# Reading a minibinder interface, step by step

The starting design is a helical minibinder of 67 residues, set against an ASCH domain-containing protein from an unclassified Brevundimonas.

Target sequence: MAYIFSIKPEYCAQIFDGLKTVELRRRVSPRISVGSLMLVYETMPTKAITGVAVITSVNAMPLHSLWSVAEREGGILRDAFFSYFDGLEDGFAISIRSATKFPVPVPLSAMMEKYELQAPQSYREIPDHVTAALLRHGQISAGHQHSDPSGGRKSHTGFLRLAAA

Starting binder sequence: MEKLSKGELYVLFMSQMAKAGSKESFSPKQRKLYDMSPSEFSAWVEKQEKEQGVEPTLESLEEFLAE

A model of the two together, with the target as the first chain:
């Protein structure tokens, strides 16, 4: 399963830099499971899907516990955190891993025209075949947009180190 | 080695294919997996685990893709 999340550009930057490993939400569907994909829709001014991450846990907890997590892993200032959760006693921590930036973002115009997707208010489920198409688009577009002098080498170069930990 | 979720394996695989550049450079096995949807990839991984006893790790994926 995959979900598209609307995230402000400053938080997206932290996700792709590895500084933000927890996304915070007021409400989360119980249908979101471990191993689900998070497509990152970066909001204004970018207005594009800029990458993908993998959801590793979804935990509901009281705000004081949630702040302890968010302070370390959420990439959010204290005032912004408590403003976002104003009026709630609990919130959700969505842990993510393997954040991968698309070489070429999928702009909102392409989302609407090619994939019949709109920017989510918070997040929404994406059909399986659309998810695959989005991942290919974000990678294919970078390889297709112009010839480069180095041209891609044969596949042996591009796949040598999947297990480089 | 540490086991990865099927989603993590999928994202890592797709990221590596992006670094490879053109789809025309993919091996037959790389192309087979690249053309899968997330659900198809997850089902394929589960099948390898059940039928071949192969745990879903980067090492096992790399071994499968090596020709």
């Amino acid at each position: 399963m995959a979900y598209i999340f609307s995230i402000k550009p400053e938080y997206c930057a932290q996700i792709f830099d590895g500084l933000k490993t927890v996304e915070l939400r007021r409400r989360v569907s119980p249908r979101i499971s471990v191993g689900s994909l998070m497509l990152v829709y970066e909001t204004m001014p970018t207005k594009a899907i800029t990458g993908v991450a993998v959801i590793t846990s979804v935990n509901a907890m009281p705000l004081h516990s949630l702040w302890s997590v968010a302070e370390r892993e959420g990439g959010i200032l204290r005032d912004a955190f408590f403003s976002y959760f104003d009026g709630l006693e609990d919130g959700f921590a969505i842990s993510i891993r393997s954040a991968t930036k698309f070489p070429v973002p999928v702009p909102l115009s392409a989302m609407m025209e090619k994939y019949e997707l709109q920017a989510p208010q918070s997040y929404r489920e994406i059909p399986d075949h659309v998810t695959a198409a989005l991942l290919r688009h974000g990678q294919i577009s970078a390889g297709h947009q112009h010839s480069d002098p180095s041209g891609g080498r044969k596949s042996h170069t591009g796949f040598l180190r999947l297990a480089a930990a | 080695m540490e086991k990865l979720s099927k989603g993590e394996l999928y994202v890592l695989f797709m990221s590596q294919m992006a670094k490879a550049g053109s789809k025309e450079s993919f091996s037959p096995k790389q192309r087979k997996l690249y053309d899968m949807s997330p659900s198809e990839f997850s089902a394929w991984v589960e099948k390898q685990e059940k039928e071949q006893g192969v745990e879903p790790t980067l090492e096992s994926l790399e071994e499968f893709l090596a020709e």

The binder's first helix lies across the target's strand residues Leu37, Val52 and Val54, and reaches target Leu135 and Gln139. Binder residues 34 to 39 form hydrogen bonds with target Arg136 and Asp128, while the fourth helix leans on target Leu162.

Every structure and effect described here comes from computer prediction, with nothing measured in a laboratory. Each step alters the working design, the best so far, and its replacements carry forward only if predicted binding improves. Residues belong to the binder unless marked as the target's.

## 1. Positions 10 and 35

Tyr10 rests against target Leu37 and Leu135, and Asp35 makes a backbone hydrogen bond to target Arg136. What follows from methionine in place of Tyr10 and asparagine in place of Asp35?

Predicted binding is reduced, and the binder cannot be placed reliably. Losing either the aromatic ring or a negative charge near the arginine could be responsible.

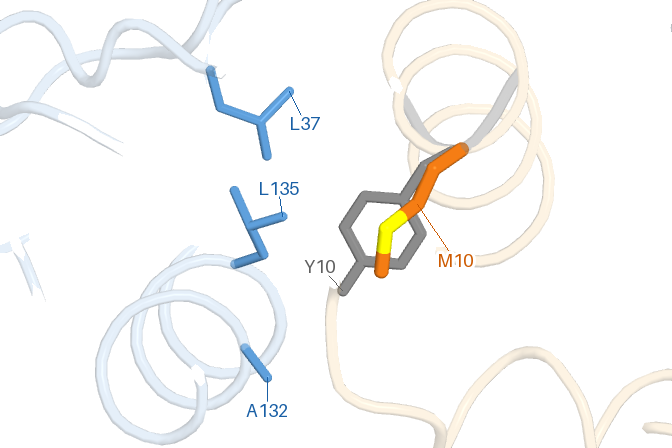
Methionine in place of Tyr10, overlaid on the earlier pose near target Leu37, Ala132 and Leu135, with the old side chain gray, the new one orange and target residues blue. Dashes in these pictures mark polar contacts in a single prediction; the text counts only contacts that most of the models share.

## 2. Positions 8 and 13

Glu8 lies against target Val54, while Phe13 only grazes target Leu162. What does alanine in place of each do?

Predicted binding is essentially unchanged. The binder shifts, Ala8 brushes target Gln139 and Ala13 has no lasting contact. New contacts, Ser5 with target Gln139 and Lys19 with target Gly35, may offset the losses.

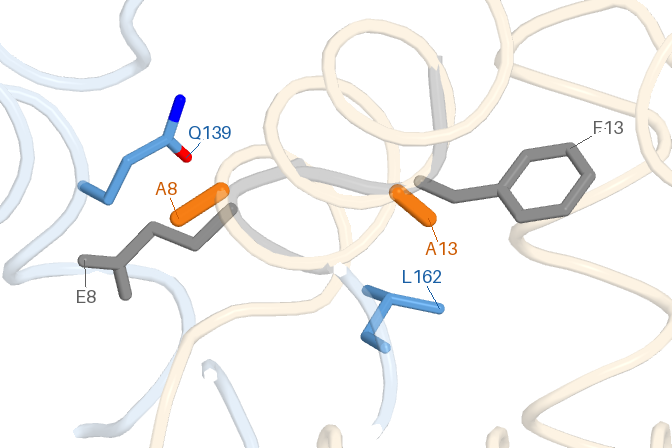
Alanine in place of Glu8 and Phe13 near target Gln139 and Leu162, with the old binder overlaid on the new pose.

## 3. Positions 7 and 37

Gly7 skims target Gly35, Leu37 and Val54, and Ser37 hydrogen-bonds to target Asp128. How does the design fare with asparagine in place of Gly7 and threonine in place of Ser37?

Predicted binding is greatly improved, and both replacements enter the working design. In a shifted pose, Asn7 hydrogen-bonds to the backbone of target Gly35 and meets target Leu37. Thr37 keeps its hydrogen bond and nestles against target Asp128 and Ala132, while Glu8 gains a hydrogen bond to target Ser98. Both larger side chains probably fill empty space, though their shares cannot be separated.

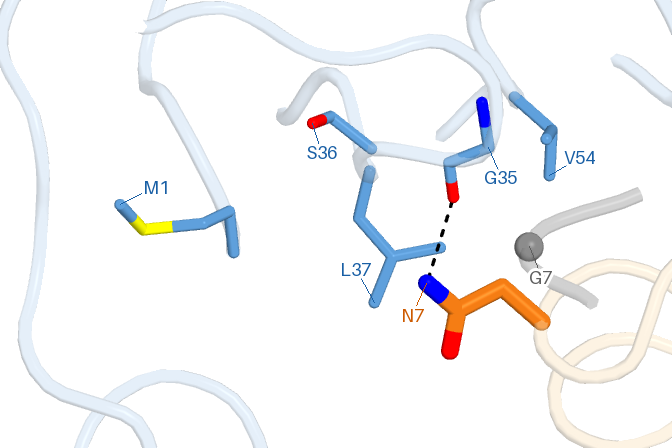
Asparagine in place of Gly7, with target Gly35, Ser36, Leu37 and Val54.

## 4. Positions 14 and 30

Met14 leans on target Arg136, and Gln30 has no lasting target contact. What comes of phenylalanine in place of Met14 and glutamate in place of Gln30?

Predicted binding is sharply reduced, with no dependable pose. A rigid ring may be hard to accommodate in this version of the binder, but the added charge could also contribute.

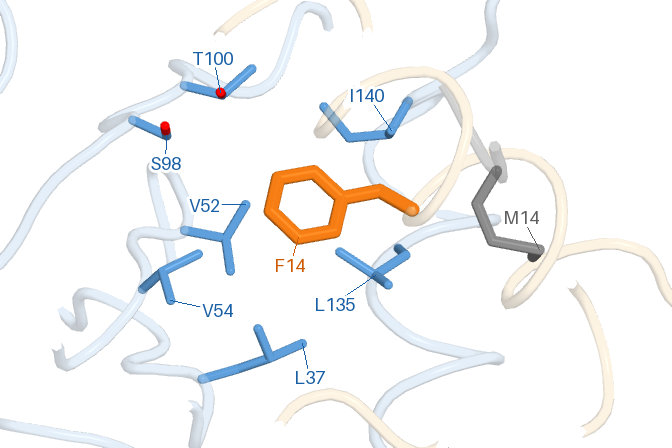
Phenylalanine in place of Met14, with target Leu37, Val52, Leu135 and Ile140.

## 5. Positions 14 and 16

Gln16 touches target Phe159, Leu160 and Ala163. What if methionine in place of Gln16 accompanies phenylalanine in place of Met14, the neighbor of target Arg136?

Again predicted binding is greatly reduced and the placement is uncertain. Phe14 is common to both steps, which casts suspicion on it in this sequence context without isolating it.

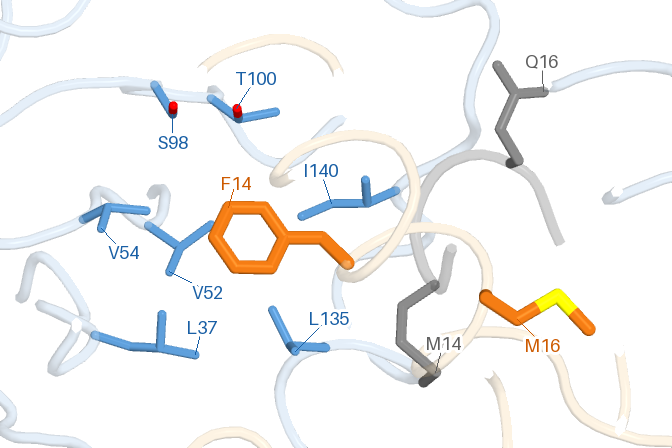
Phenylalanine in place of Met14 and methionine in place of Gln16, with target Leu37, Val52, Leu135 and Ile140.

## 6. Positions 38 and 58

Pro38 sits among target Leu37, Asp128, Thr131 and Ala132, whereas Leu58 just reaches target Leu162. What happens with alanine in place of Pro38 and lysine in place of Leu58?

The pair reduces predicted binding. The binder moves, Ala38 only brushes target Leu37 and Asp128, and Lys58 holds no contact. Proline's ring likely supplies both a close fit and a firm start to the third helix.

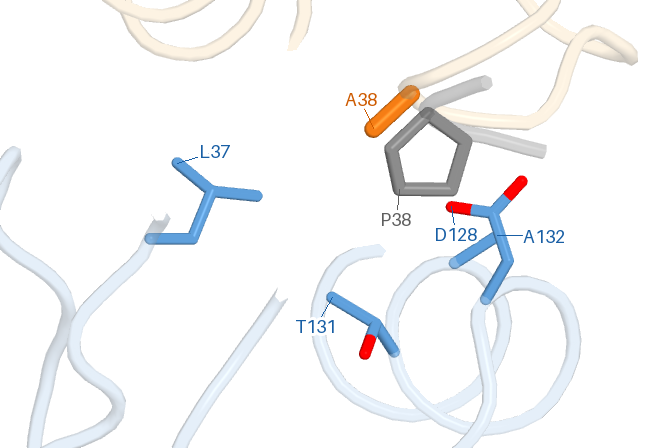
Alanine in place of Pro38, with target Leu37, Asp128, Thr131 and Ala132.

## 7. Positions 1 and 18

Met1 makes no persistent contact, and Ala18 touches target Gln139. What is the effect of lysine in place of Met1 and serine in place of Ala18?

Predicted binding is reduced. The pose shifts, yet Ser18 still meets target Gln139 and Lys1 stays free, so the contacts offer little explanation. Serine's weaker preference for helices may matter.

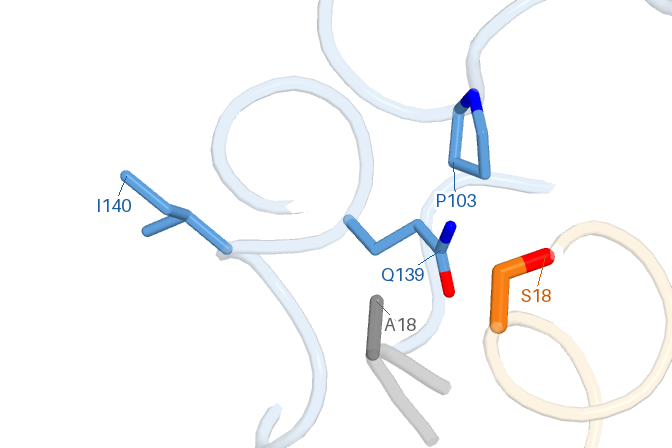
Serine in place of Ala18, with target Pro103, Gln139 and Ile140.

## 8. Positions 10 and 16

Tyr10 lies against target Leu135, and Gln16 against target Phe159, Leu160 and Ala163. Where do arginine in place of Tyr10 and methionine in place of Gln16 lead?

They greatly reduce predicted binding and leave no trustworthy pose. A positive charge plausibly suits the leucine surface poorly, although Met16 may share the blame.

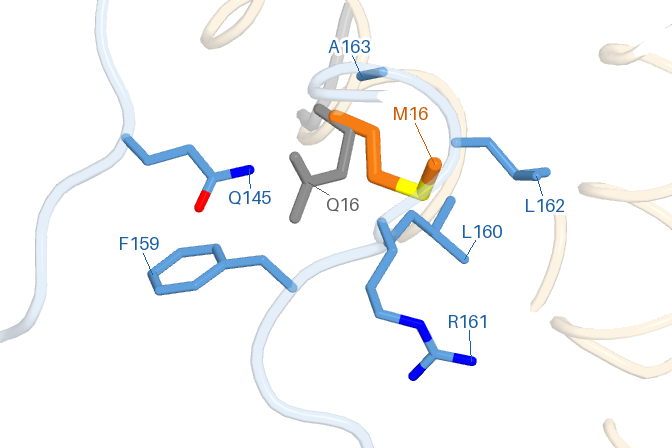
Methionine in place of Gln16, overlaid on the earlier pose near target Phe159, Leu160 and Ala163.

## 9. Positions 6 and 16

Lys6 has no regular partner on the target, while Gln16 meets target Phe159, Leu160 and Ala163. What about proline in place of Lys6 with methionine in place of Gln16?

Predicted binding is improved, and the working design takes both. Met16 touches only target Phe159, a reasonable hydrophobic partner. Pro6 makes no contact but may steady the start of the first helix. Met16 is evidently acceptable here, suggesting that its companions drove the losses in steps 5 and 8.

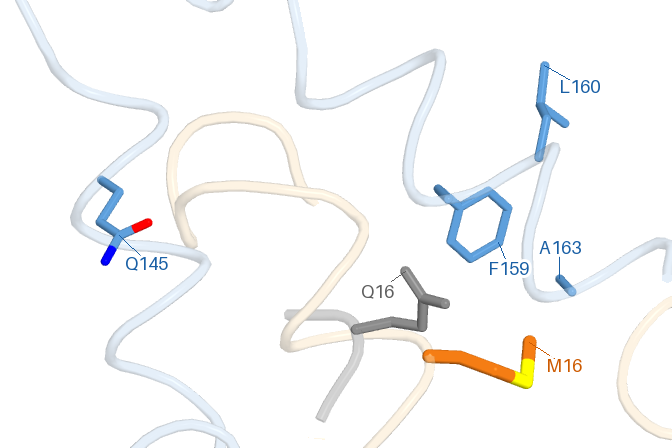
Methionine in place of Gln16, with target Gln145, Phe159, Leu160 and Ala163.

## 10. Positions 7 and 11

Asn7 hydrogen-bonds to target Gly35 and touches target Leu37 and Val54; Val11 rests on target Val52 and Thr100. How do alanine in place of Asn7 and leucine in place of Val11 compare?

Predicted binding is heavily reduced. Ala7 retains only target Val54. Leu11 reaches target Leu37, Val52, Leu135 and Ile140, and Ser15 gains a hydrogen bond to target Ala142, but the binder shifts and Met14, Asp35 and Met36 lose target Arg136. The new contacts seem a poor trade for those given up.

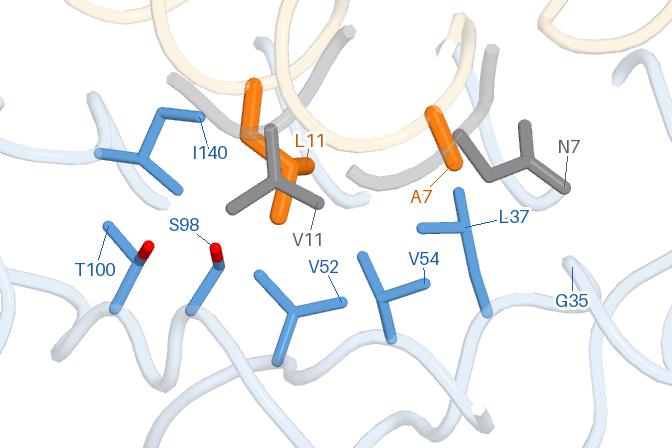
Leucine in place of Val11 and alanine in place of Asn7, with target Gly35, Leu37, Val52 and Val54.

## 11. Positions 22 and 38

Ser22 grazes target Ser147, and Pro38 contacts target Leu37, Asp128, Thr131 and Ala132. What results from tyrosine in place of Ser22 and methionine in place of Pro38?

Predicted binding is greatly reduced, and no convincing pose emerges. Alongside step 6, this suggests that proline's shape matters more than bulk, though Tyr22 may also interfere.

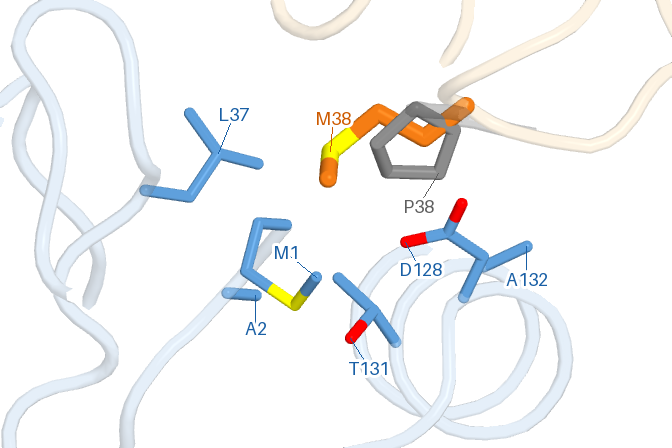
Methionine in place of Pro38, with target Leu37, Asp128, Thr131 and Ala132.

## 12. Positions 6 and 15

Pro6 stays clear of the target, and Ser15 makes a backbone hydrogen bond to target Gln139. What do lysine in place of Pro6 and isoleucine in place of Ser15 bring?

The result is reduced predicted binding. Lys6 finds no partner, and Ile15 meets target Thr100 without the hydrogen bond. Asn7 loses target Val54 and Tyr10 loses target Leu37, so either replacement may have unsettled the helix.

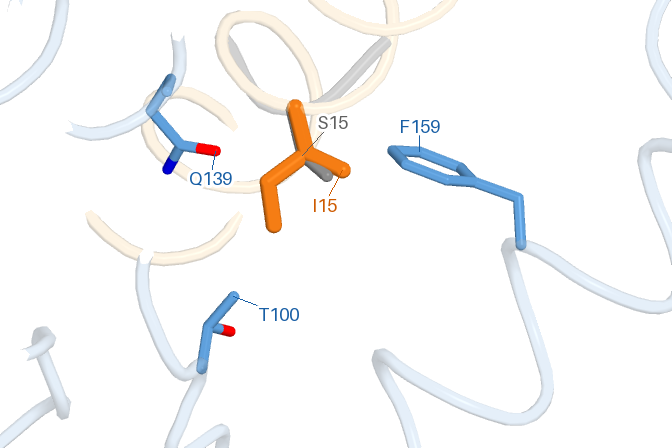
Isoleucine in place of Ser15 near target Thr100, Gln139 and Phe159, with the old binder overlaid on the new pose.

## 13. Positions 22 and 36

Ser22 brushes target Ser147, and the backbone of Met36 hydrogen-bonds to target Arg136. How does the interface respond to aspartate in place of Ser22 and leucine in place of Met36?

Predicted binding is about the same, despite a shifted pose. Asp22 has no lasting contact, and Leu36 preserves the hydrogen bond, presumably because it needs only the backbone.

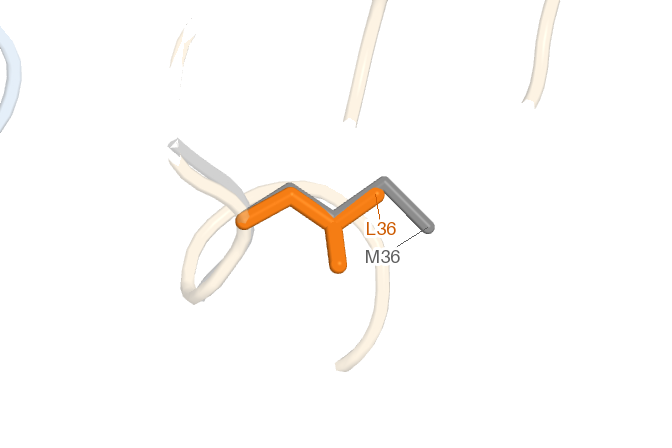
Leucine in place of Met36, with no target residue near enough to draw.

## 14. Positions 10 and 19

Tyr10 touches target Leu37 and Leu135, and Lys19 touches target Leu162. What changes with tryptophan in place of Tyr10 and glutamate in place of Lys19?

Predicted binding is reduced. Trp10 adds target Thr131 and Ala132 to the tyrosine's partners, while Glu19 leaves the leucine and skims target Ala142. The larger ring may crowd its site, or the charge reversal may be costly.

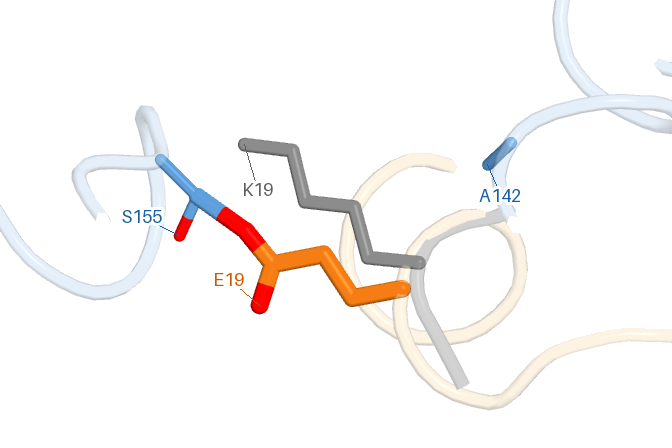
Glutamate in place of Lys19 near target Ala142 and Ser155, with the old binder overlaid on the new pose.

## 15. Positions 7 and 15

Asn7 bonds to target Gly35 beside target Leu37 and Val54, and Ser15 bonds to target Gln139. What follows from serine in place of Asn7 and leucine in place of Ser15?

Predicted binding is much reduced. In a shifted pose, Ser7 keeps its hydrogen bond but loses target Leu37, and Leu15 trades its bond for contact with target Thr100 and Leu160. Position 7 may need asparagine's reach, and position 15 may disfavor hydrophobic bulk, as step 12 also suggests.

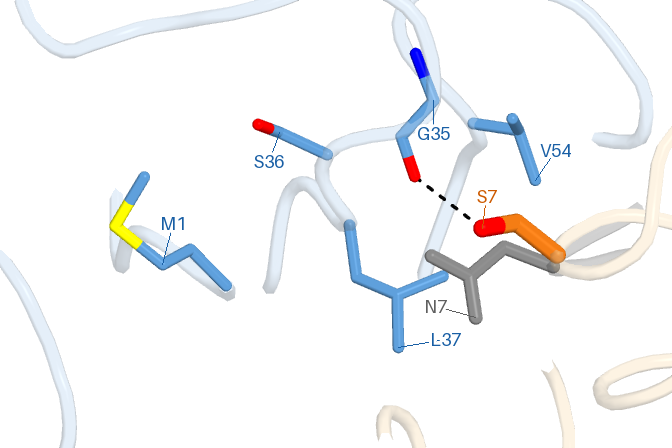
Serine in place of Asn7, with target Gly35, Ser36, Leu37 and Val54.

## 16. Positions 5 and 14

Ser5 just reaches target Val54, and Met14 lies against target Leu135 and Arg136. What happens with methionine in place of Ser5 and phenylalanine in place of Met14?

Predicted binding is improved, and both join the working design. Met5 settles against target Gly35 and Thr56, while Phe14 keeps the methionine's partners and adds target Gln139. Since Phe14 accompanied large losses in steps 4 and 5, its fit probably depends on context, perhaps on Pro6 or Met5 positioning the helix.

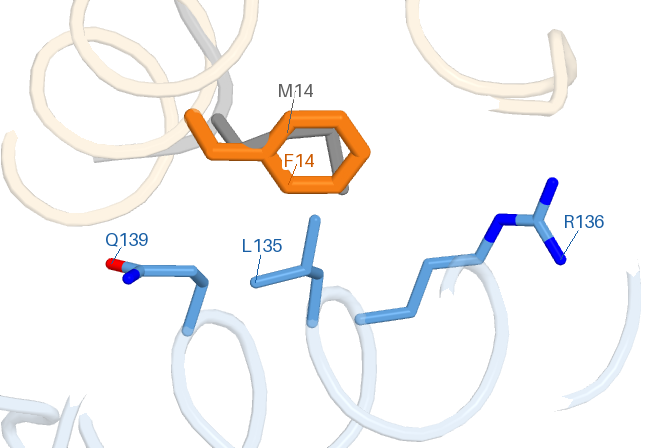
Phenylalanine in place of Met14, with target Leu135, Arg136 and Gln139.

## 17. Positions 12 and 61

Neither Leu12 nor Leu61 holds a target contact now. What is the effect of isoleucine in place of Leu12 and arginine in place of Leu61?

Predicted binding is reduced. Neither newcomer engages the target, so contacts do not explain it; the binder's own fold may be disturbed.

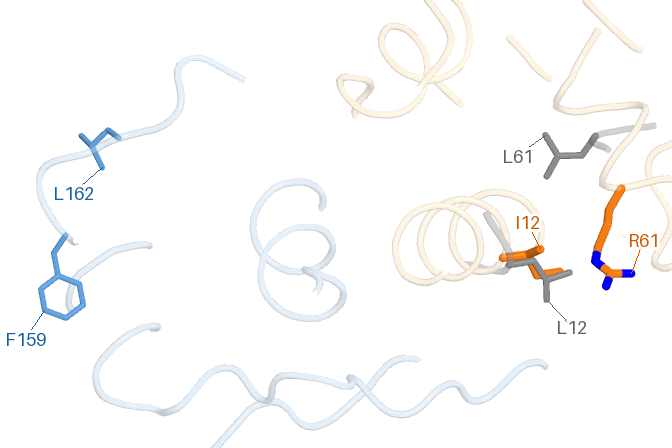
Isoleucine in place of Leu12 and arginine in place of Leu61, with target Phe159 and Leu162.

## 18. Positions 8 and 62

Glu8 now forms a salt bridge with target Arg97, hydrogen-bonds to target Ser98 and touches target Val54; Glu62 has no partner. How do tyrosine in place of Glu8 and isoleucine in place of Glu62 fare?

Predicted binding is greatly reduced. Tyr8 touches the same residues without either polar bond, Ile62 stays free, and Asn7, Val11 and Phe14 each lose a contact. Those bonds are the likely cost: when Glu8 proved dispensable in step 2, it had not yet formed them.

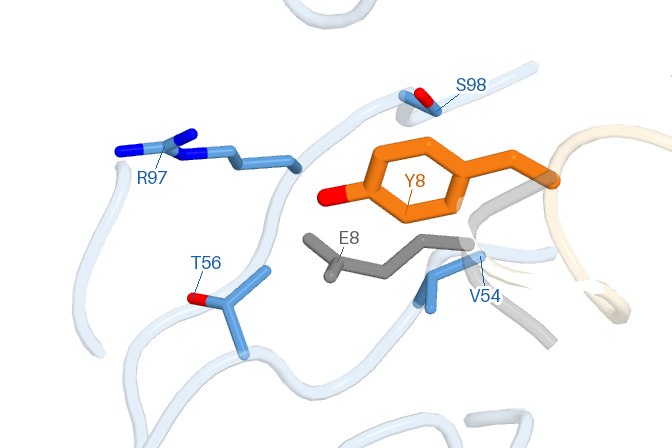
Tyrosine in place of Glu8, with target Val54, Thr56, Arg97 and Ser98.

## 19. Positions 18 and 23

Ala18 rests on target Gln139, and Lys23 has no steady partner. What comes of valine in place of Ala18 and leucine in place of Lys23?

Predicted binding is effectively unchanged. Val18 additionally reaches target Pro103, apparently to little benefit, and Leu23 remains free.

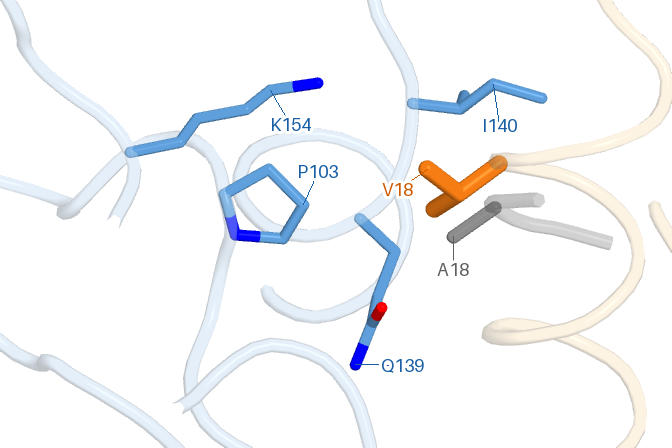
Valine in place of Ala18, with target Pro103, Gln139 and Ile140.

## What this target favors

The best design comes from step 16 and carries Met5, Pro6, Asn7, Phe14, Met16 and Thr37. Its predicted binding is greatly improved over the start, and its interface is modelled with confidence.

Final binder sequence: MEKLMPNELYVLFFSMMAKAGSKESFSPKQRKLYDMTPSEFSAWVEKQEKEQGVEPTLESLEEFLAE

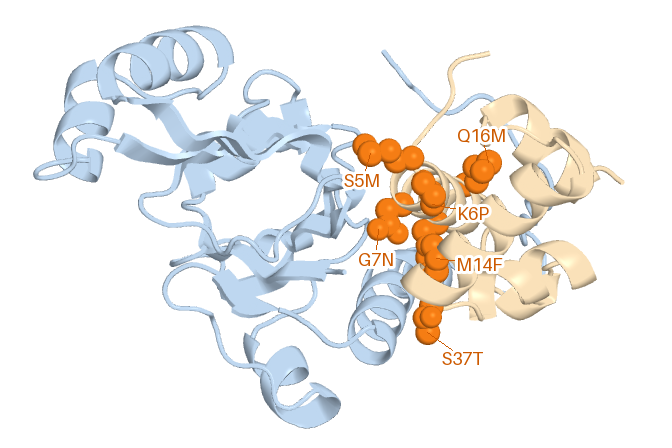
The final complex, with the target pale blue, the binder pale orange and side chains that differ from the start as orange spheres.

Because replacements came in pairs, each preference is an inference. Along the target's strands, the predictions favor methionine at binder position 5, asparagine at 7 to bond with target Gly35, glutamate at 8 for target Arg97 and Ser98, and a compact valine at 11. Against target Leu135, Arg136 and Gln139, they favor tyrosine at 10, a small nonpolar residue at 18, and phenylalanine at 14, though only in a design that also has Met5 and Pro6.

A second patch rests on backbone hydrogen bonds from Tyr34 and Asp35 to target Arg136, and on Thr37, Pro38 and Ser39 around target Asp128. There the predictions favor a small hydroxyl side chain at 37 and proline's ring at 38.

They argue against shortening Asn7, removing the charge of Glu8, adding bulk at 11 or 15, and replacing Tyr10 or Pro38. Extra contacts alone are a poor guide: this target appears to reward side chains that fill space while leaving the polar bonds in position.